# Minibinder substitutions against prefoldin subunit 4

The target is prefoldin subunit 4 from Psoroptidia: MASIISSQSDPNKKIQIDVSNEDQQNINRFAKLNCKQEELSDKIKSIKRQMDNLEEAENELILADDFDEETSPNTNFRFMIGPTFIAVNKKEMETFIEIEKNKLKKKLDELDETLMPIKDEMSKIKSILYAKFGSNINLDSEEV

The starting binder has 63 residues: SLPDRDGEWRTDVFLLTDEETGEVFLLVVRYRGDEIEPGPALTDDPELQEEAMRDARAWLAAQ

Predicted structure:
């Protein structure tokens, strides 16, 4: 959350820093962008975690002896379709995992593309506000 | 339990989608008769794993 701390070296007097309508609009805009940035960052973290989990699943499919169709004929692979499952083979399941990984990569790219201009605008607003208010404004806690 | 005891263990590997979040993950279920044991957890959400295990058990019982 962005805030202005109005103070100077006179401890007994409220320091009057001229906050224009434009300054207030920049503060409000920064706060809105910060909320959006936090939402997108949380989604990005979640997608990266999901991709890590899928990579580990893919590695397990490749490496586990229990999943070798030639030496473990009692192993069945099931793919979820709505409320039920269909039988697939190991190669098909690996393909489905790769498809999902690619969907997540595309979503991550879209989120990064959306996030980049938000961070750029926040940086510009931050520069403007710090140039005018210096240490009398705090924009560094926007993620809390 | 001894997994190689009769070579009768069966393994079902499910590829699931969480309906609320869209997360795709594997669930490994090992069973022998009425004995059902989970395999490795391939999601880091324990509530999702428990829900998925219940759903898989219900589906297997209906087959």

The binder's first strand pairs with the target's strand around Asn76 to Met80, while its second strand and a loop lie against helical target residues, including Ala57, Leu61 and Ile97. Every structure and binding effect here is computed, not measured.

Each mutant is compared with the parent sequence, the best design so far. Substitutions always refer to the binder.

## 1. V24I

Q: Would V24I bind more weakly or more strongly than the parent sequence?

A: More weakly, by prediction. Val24, on the second strand, rests against the target's Glu100. Isoleucine keeps that contact and also reaches Leu54, so the contacts do not explain the loss.

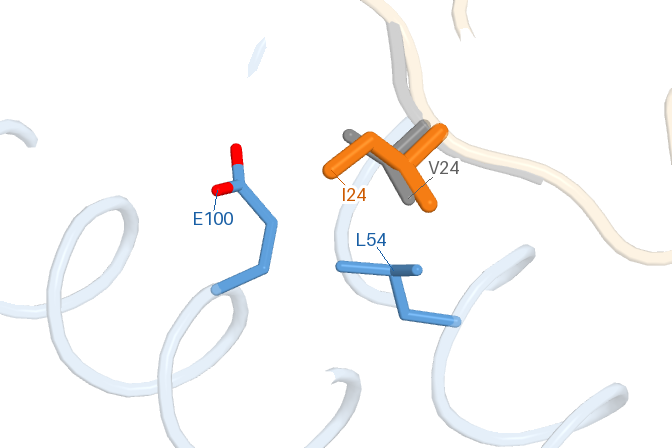
V24I beside Leu54 and Glu100, with the old side chain gray, the new one orange and target residues blue. Dashes in these pictures mark polar contacts in a single prediction; the text goes by what most predictions agree on, which may be fewer bonds.

## 2. L26F

Q: Is the effect of L26F on affinity positive, negative or null?

A: Strongly negative, as modelled. The second strand's Leu26 nestles among the target's Ala57, Leu61 and Ile97. With phenylalanine, no reliable complex emerges, suggesting that this hydrophobic patch cannot accommodate a rigid ring.

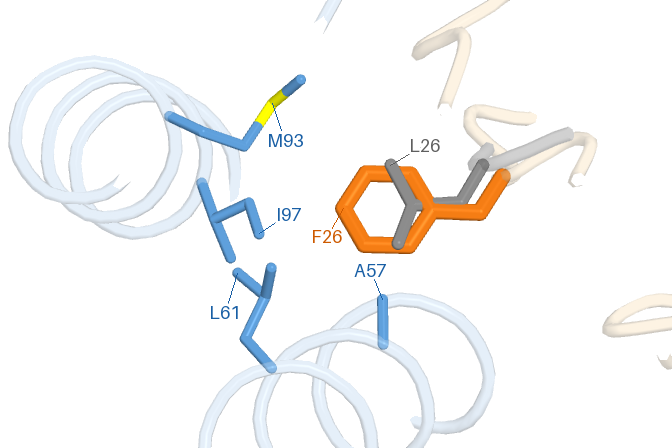
L26F with target residues Ala57, Leu61, Met93 and Ile97.

## 3. D12H

Q: Could D12H weaken the interaction?

A: Yes, it is predicted to weaken it greatly. Asp12, on the first strand, hydrogen-bonds to the target's Asn76 and forms a salt bridge with Arg78. Histidine lacks the negative charge, a plausible reason why the mutant's placement becomes uncertain.

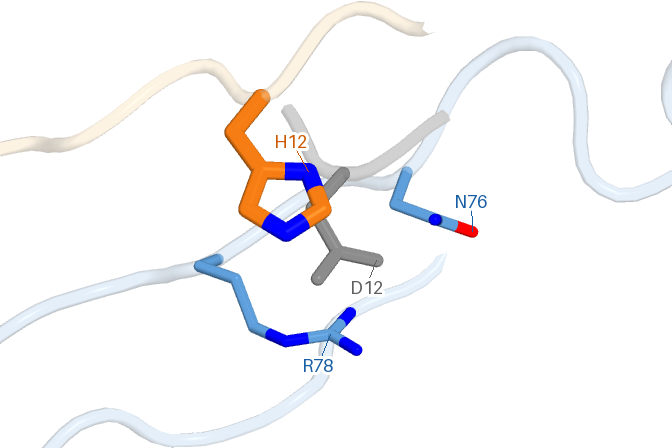
D12H with target residues Asn76 and Arg78.

## 4. F14T and L15M

Q: Do F14T and L15M do anything to binding?

A: Yes, predicted binding falls sharply. On the first strand, Phe14 covers the target's Arg78 and Phe85, while Leu15 sits among Phe79, Met93, Phe96 and Ile97. The mutant has no dependable pose. Losing the ring or loosening the leucine's fit could each be responsible.

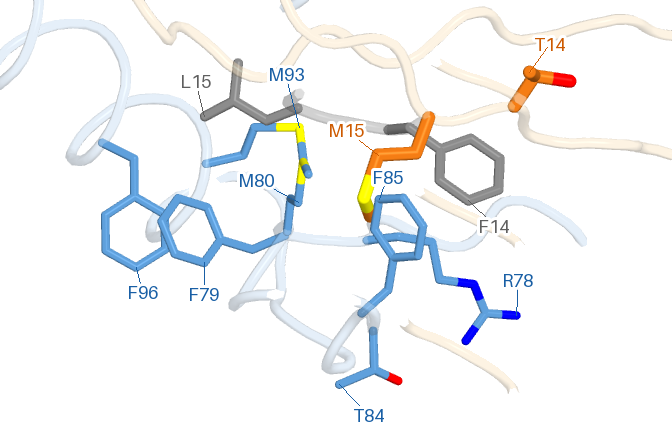
F14T and L15M, laid onto the parent's pose, near target residues Arg78, Phe79, Phe85, Met93 and Phe96.

## 5. T11N and W59Y

Q: What's the likely effect of T11N with W59Y?

A: No real change in predicted binding. On the first strand, Asn11 loses threonine's backbone bond to the target's Asn74 but adds a hydrogen bond to Thr75. In the binder's helix, Tyr59 covers the target's Arg78 and Phe85 as tryptophan does, hydrogen-bonding to Arg78 instead of Thr84. These trades may balance, and the parent sequence stays.

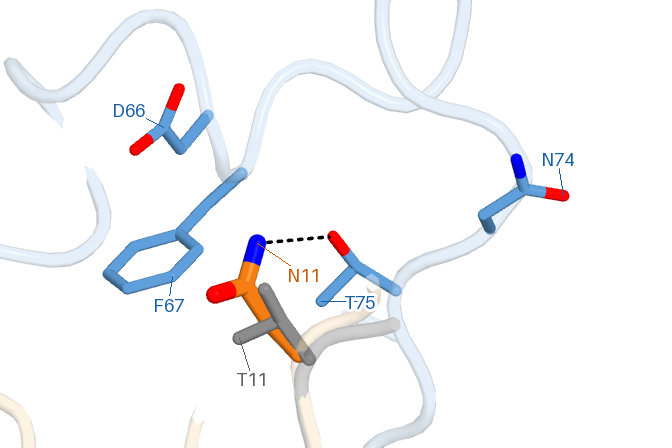
T11N with target residues Asp66, Phe67, Asn74 and Thr75.

## 6. R10L and L42S

Q: Would R10L with L42S bind more weakly or more strongly?

A: Much more strongly, by prediction. The first strand's Arg10 only grazes the target's Asn74, whereas leucine settles against it. In the loop, Leu42 touches the target's Ala57 and Glu60, while serine touches Glu56 and Ala57. Firmer packing at Asn74 may help, but neither substitution is tested alone. Both enter the parent sequence.

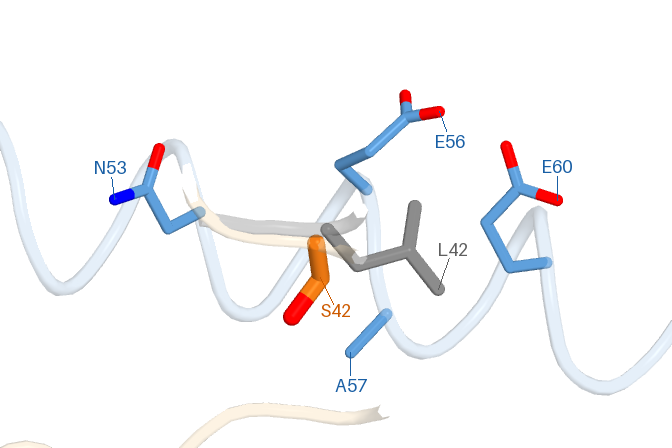
L42S with target residues Asn53, Glu56, Ala57 and Glu60.

## 7. E19R

Q: Is the effect of E19R positive, negative or null?

A: Essentially null in the prediction. The loop residue Glu19 leans on the target's Met80, while arginine merely brushes Met80, Gly82 and Pro83. Charge seems to matter little at this edge, and the substitution is not kept.

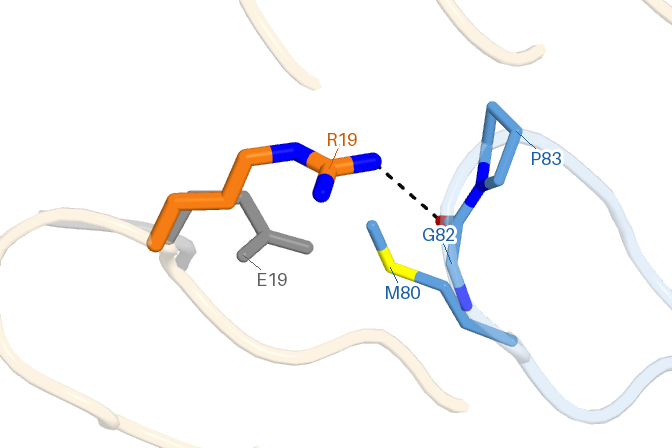
E19R with target residues Met80, Gly82 and Pro83.

## 8. D12Q and E23M

Q: Could D12Q with E23M weaken the interaction?

A: Yes, a large loss is predicted, with no trustworthy pose. In the parent sequence, Asp12 pairs with the target's Arg78, and the second strand's Glu23 forms a salt bridge with Arg49 and a hydrogen bond to Asn53. Both charges disappear. D12H makes position 12 a suspect, though methionine may contribute.

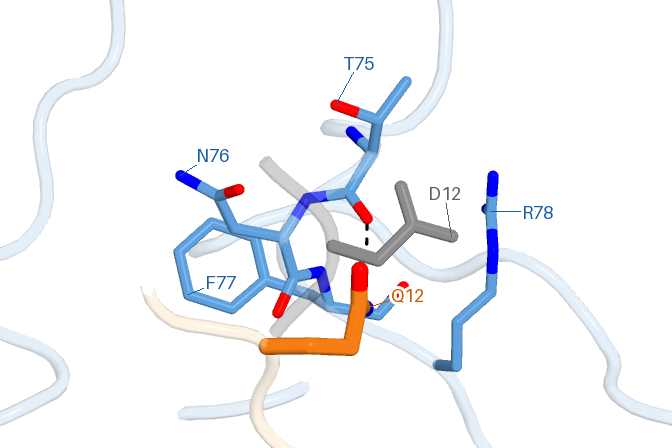
D12Q with target residues Thr75, Asn76, Phe77 and Arg78.

## 9. L10A and R30I

Q: Do L10A and R30I do anything to binding?

A: Yes, modelled binding is far weaker, and the pose is uncertain. Alanine trims away most of the side chain that Leu10 lays against the target's Asn74. Arg30, on the second strand, has no steady target contact in this parent, although it pairs with the target's Asp66 in the starting design. Either substitution could matter.

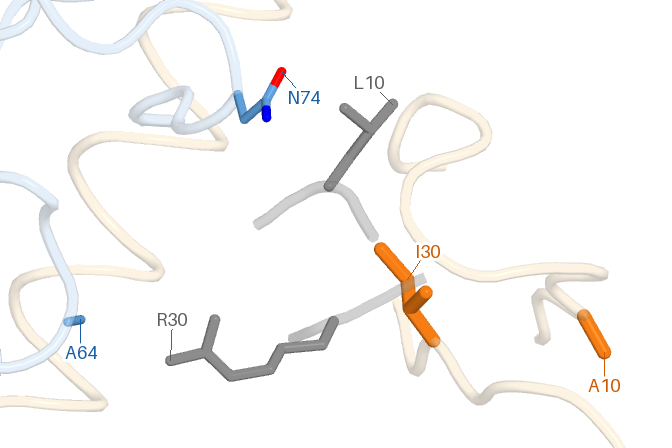
L10A and R30I, laid onto the parent's pose, with target residues Ala64 and Asn74.

## 10. V13I and L16Y

Q: What's the likely effect of V13I with L16Y?

A: A large predicted loss. On the first strand, Ile13 keeps valine's backbone bonds and its contact with the target's Phe77, adding Leu61 and Thr75. Tyr16, like leucine, touches the target's Met80 and Phe85. Elsewhere, the binder's Glu8 stops packing against Asn74. Extra bulk may strain the strand pairing, though the contacts show no clear cause.

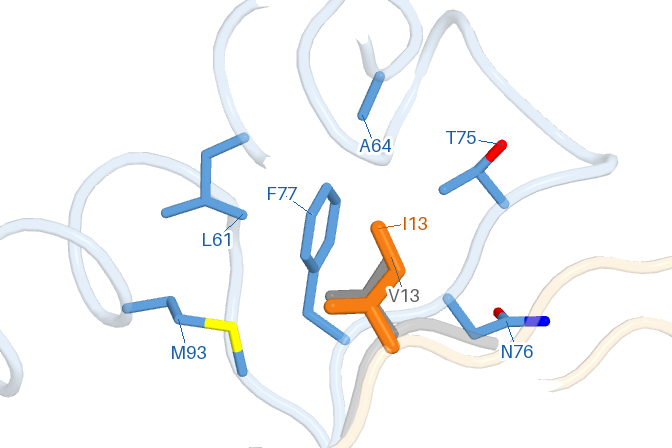
V13I with target residues Leu61, Thr75, Phe77 and Met93.

## 11. F14G

Q: Would F14G bind more weakly or more strongly?

A: Far more weakly, by prediction, with no reliable placement. Glycine removes the ring covering the target's Arg78 and Phe85 and makes the strand more flexible. Either effect could also reduce the binder's ability to pair with the target, and this loss alone could account for mutant 4.

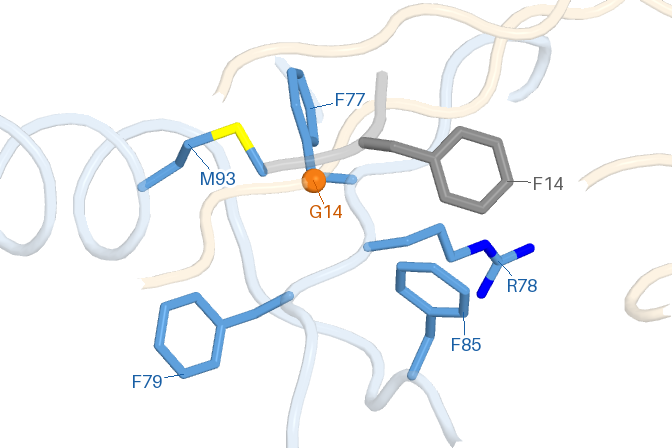
F14G, laid onto the parent's pose, near target residues Arg78, Phe79 and Phe85.

## 12. L16I and E23D

Q: Is the effect of L16I with E23D positive, negative or null?

A: Negative, as computed. Ile16 still touches the target's Met80 and Phe85. Asp23 preserves the bonds to Arg49 and Asn53, but the shorter acid no longer rests on Gln50. That lost packing or isoleucine's different shape could be the cost.

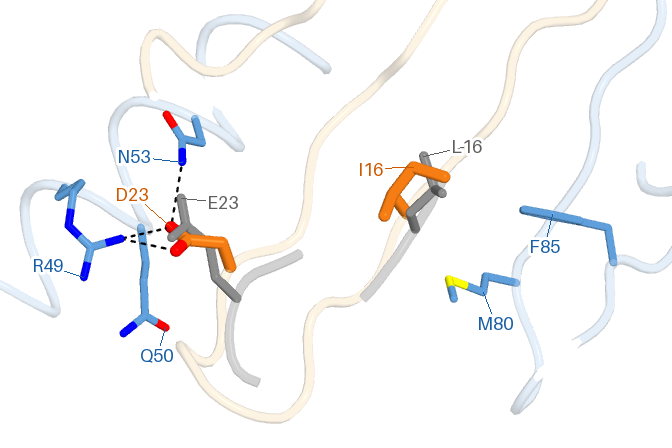
L16I and E23D with target residues Arg49, Gln50, Asn53, Met80 and Phe85.

## 13. D12K and V28L

Q: Could D12K with V28L weaken the interaction?

A: Yes, severely, according to the prediction, which yields no dependable complex. Lysine puts a positive charge where Asp12 pairs with the target's Arg78, probably causing repulsion. The second strand's Val28 has no steady target contact here, and the effect of enlarging it cannot be separated out.

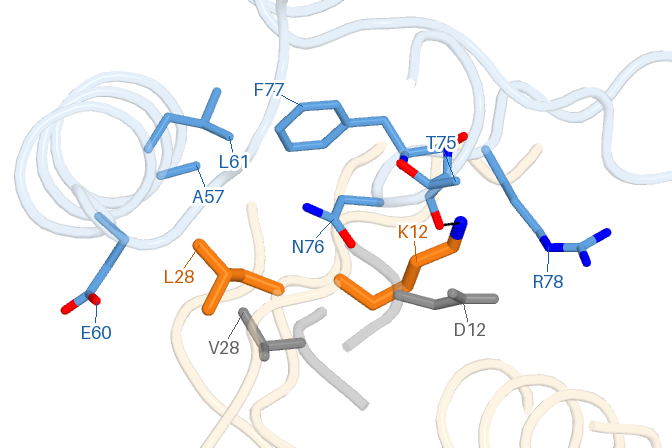
D12K and V28L near target residues Ala57, Leu61, Asn76 and Arg78.

## 14. L16V

Q: Does L16V do anything to binding?

A: Yes, it strengthens predicted binding. Valine keeps leucine's contact with the target's Met80 but gives up Phe85. Meanwhile, the binder's Phe14 reaches Met80, Leu15 reaches Phe96, and Thr17 gains a backbone bond to Met80. The smaller side chain apparently lets the strand settle closer, which the larger isoleucine and tyrosine may not allow. L16V joins the parent sequence.

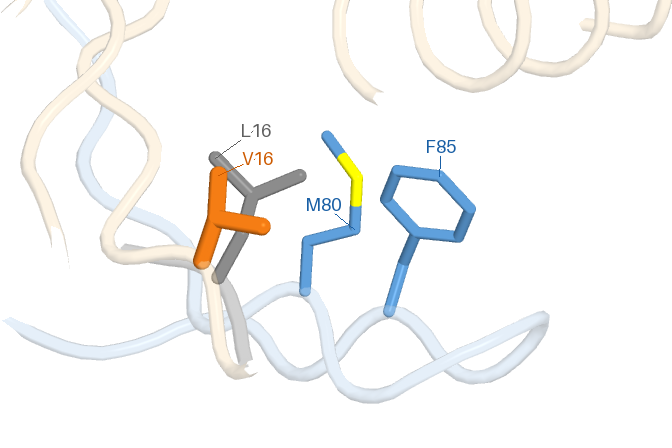
L16V with target residues Met80 and Phe85.

## 15. E19T and S42Y

Q: What's the likely effect of E19T with S42Y?

A: A predicted gain. Glu19 rests on the target's Gly82 in this parent, while threonine only skims Ile81 and Gly82. Tyr42 keeps serine's contacts with the target's Glu56 and Ala57 and extends to Glu60. The binder's Leu26 also shifts from Glu60 to Leu61, while Glu23 loses its salt bridge to Arg49. Broader coverage of the helix may help, but the credit cannot be divided. Both substitutions are carried forward.

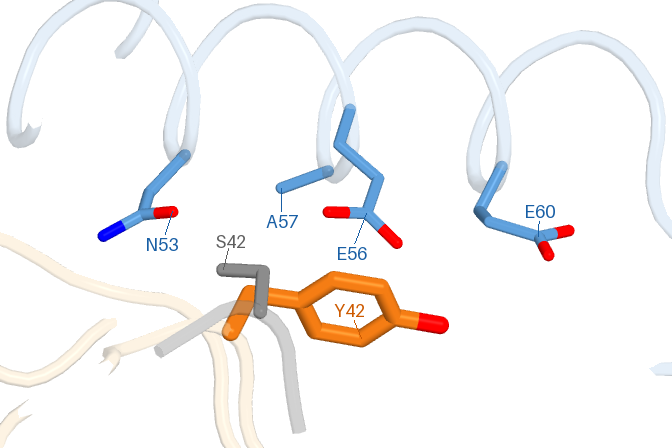
S42Y with target residues Asn53, Glu56, Ala57 and Glu60.

## 16. F14M and E23L

Q: Would F14M with E23L bind more weakly or more strongly?

A: Probably neither, as predicted binding is roughly equal. Met14 still covers the target's Arg78 and Phe85, though it loses Met80. Leu23 rests on the target's Gln50 just as glutamate does. A sizeable nonpolar side chain seems sufficient at position 14, and charge seems dispensable at 23. The parent sequence stays.

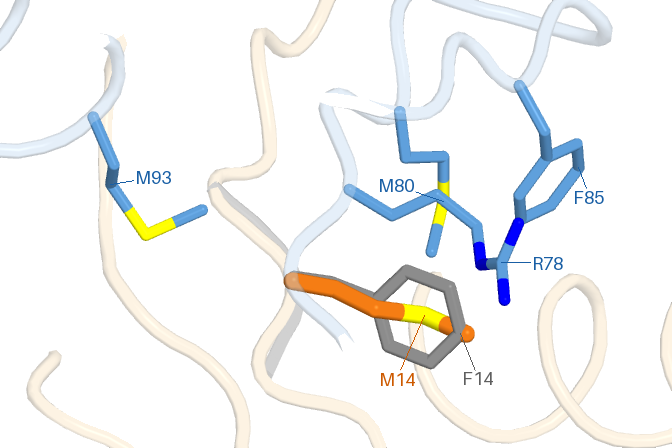
F14M with target residues Arg78, Met80, Phe85 and Met93.

## 17. V13I and T17R

Q: Is the effect of V13I with T17R positive, negative or null?

A: Strongly negative, by prediction. Ile13 adds the target's Thr75 to valine's contacts with Phe67, Phe77 and Met93. On the same strand, Arg17 keeps threonine's backbone bond but trades packing on the target's Ile81 for a salt bridge with Glu100, close to the like-charged Lys103. Repulsion may hurt. So may crowding, since both V13I mutants fare poorly, though it is never tested alone.

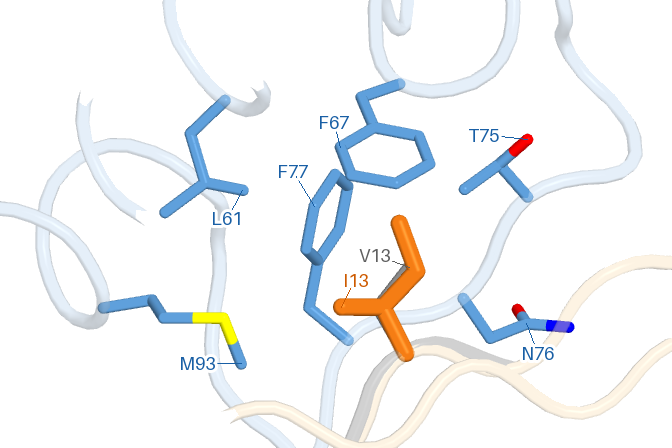
V13I with target residues Leu61, Phe67, Thr75, Phe77 and Met93.

## What this target wants

The best design is mutant 15, which carries R10L, L16V, E19T and L42Y relative to the start and is predicted to bind far better: SLPDRDGEWLTDVFLVTDTETGEVFLLVVRYRGDEIEPGPAYTDDPELQEEAMRDARAWLAAQ

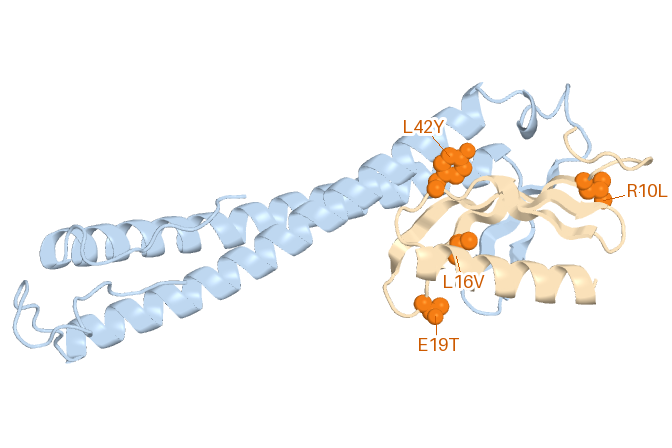
The final complex, with the target pale blue, the binder pale orange and side chains that differ from the start as orange spheres.

The predictions favor a binder strand whose backbone pairs with the target from Asn74 to Met80. Along it, they favor Asp12 opposite the target's Arg78, a large nonpolar residue at 14 over Phe85, Leu15 in the hydrophobic cluster around Phe79, and a compact Val16 beside Met80. Leu26 suits the target's Ala57 and Leu61. Leu10 and Tyr42 also appear useful, although each arrives with another substitution. Positions 11, 19 and 59 tolerate the alternatives tried.

The predictions disfavor removing the charge at 12, stripping the side chain at 14, and enlarging Val24 or Leu26. Less certainly, they argue against isoleucine at 13 and arginine at 17. Here, a side chain that fits appears to matter more than one that touches additional target residues.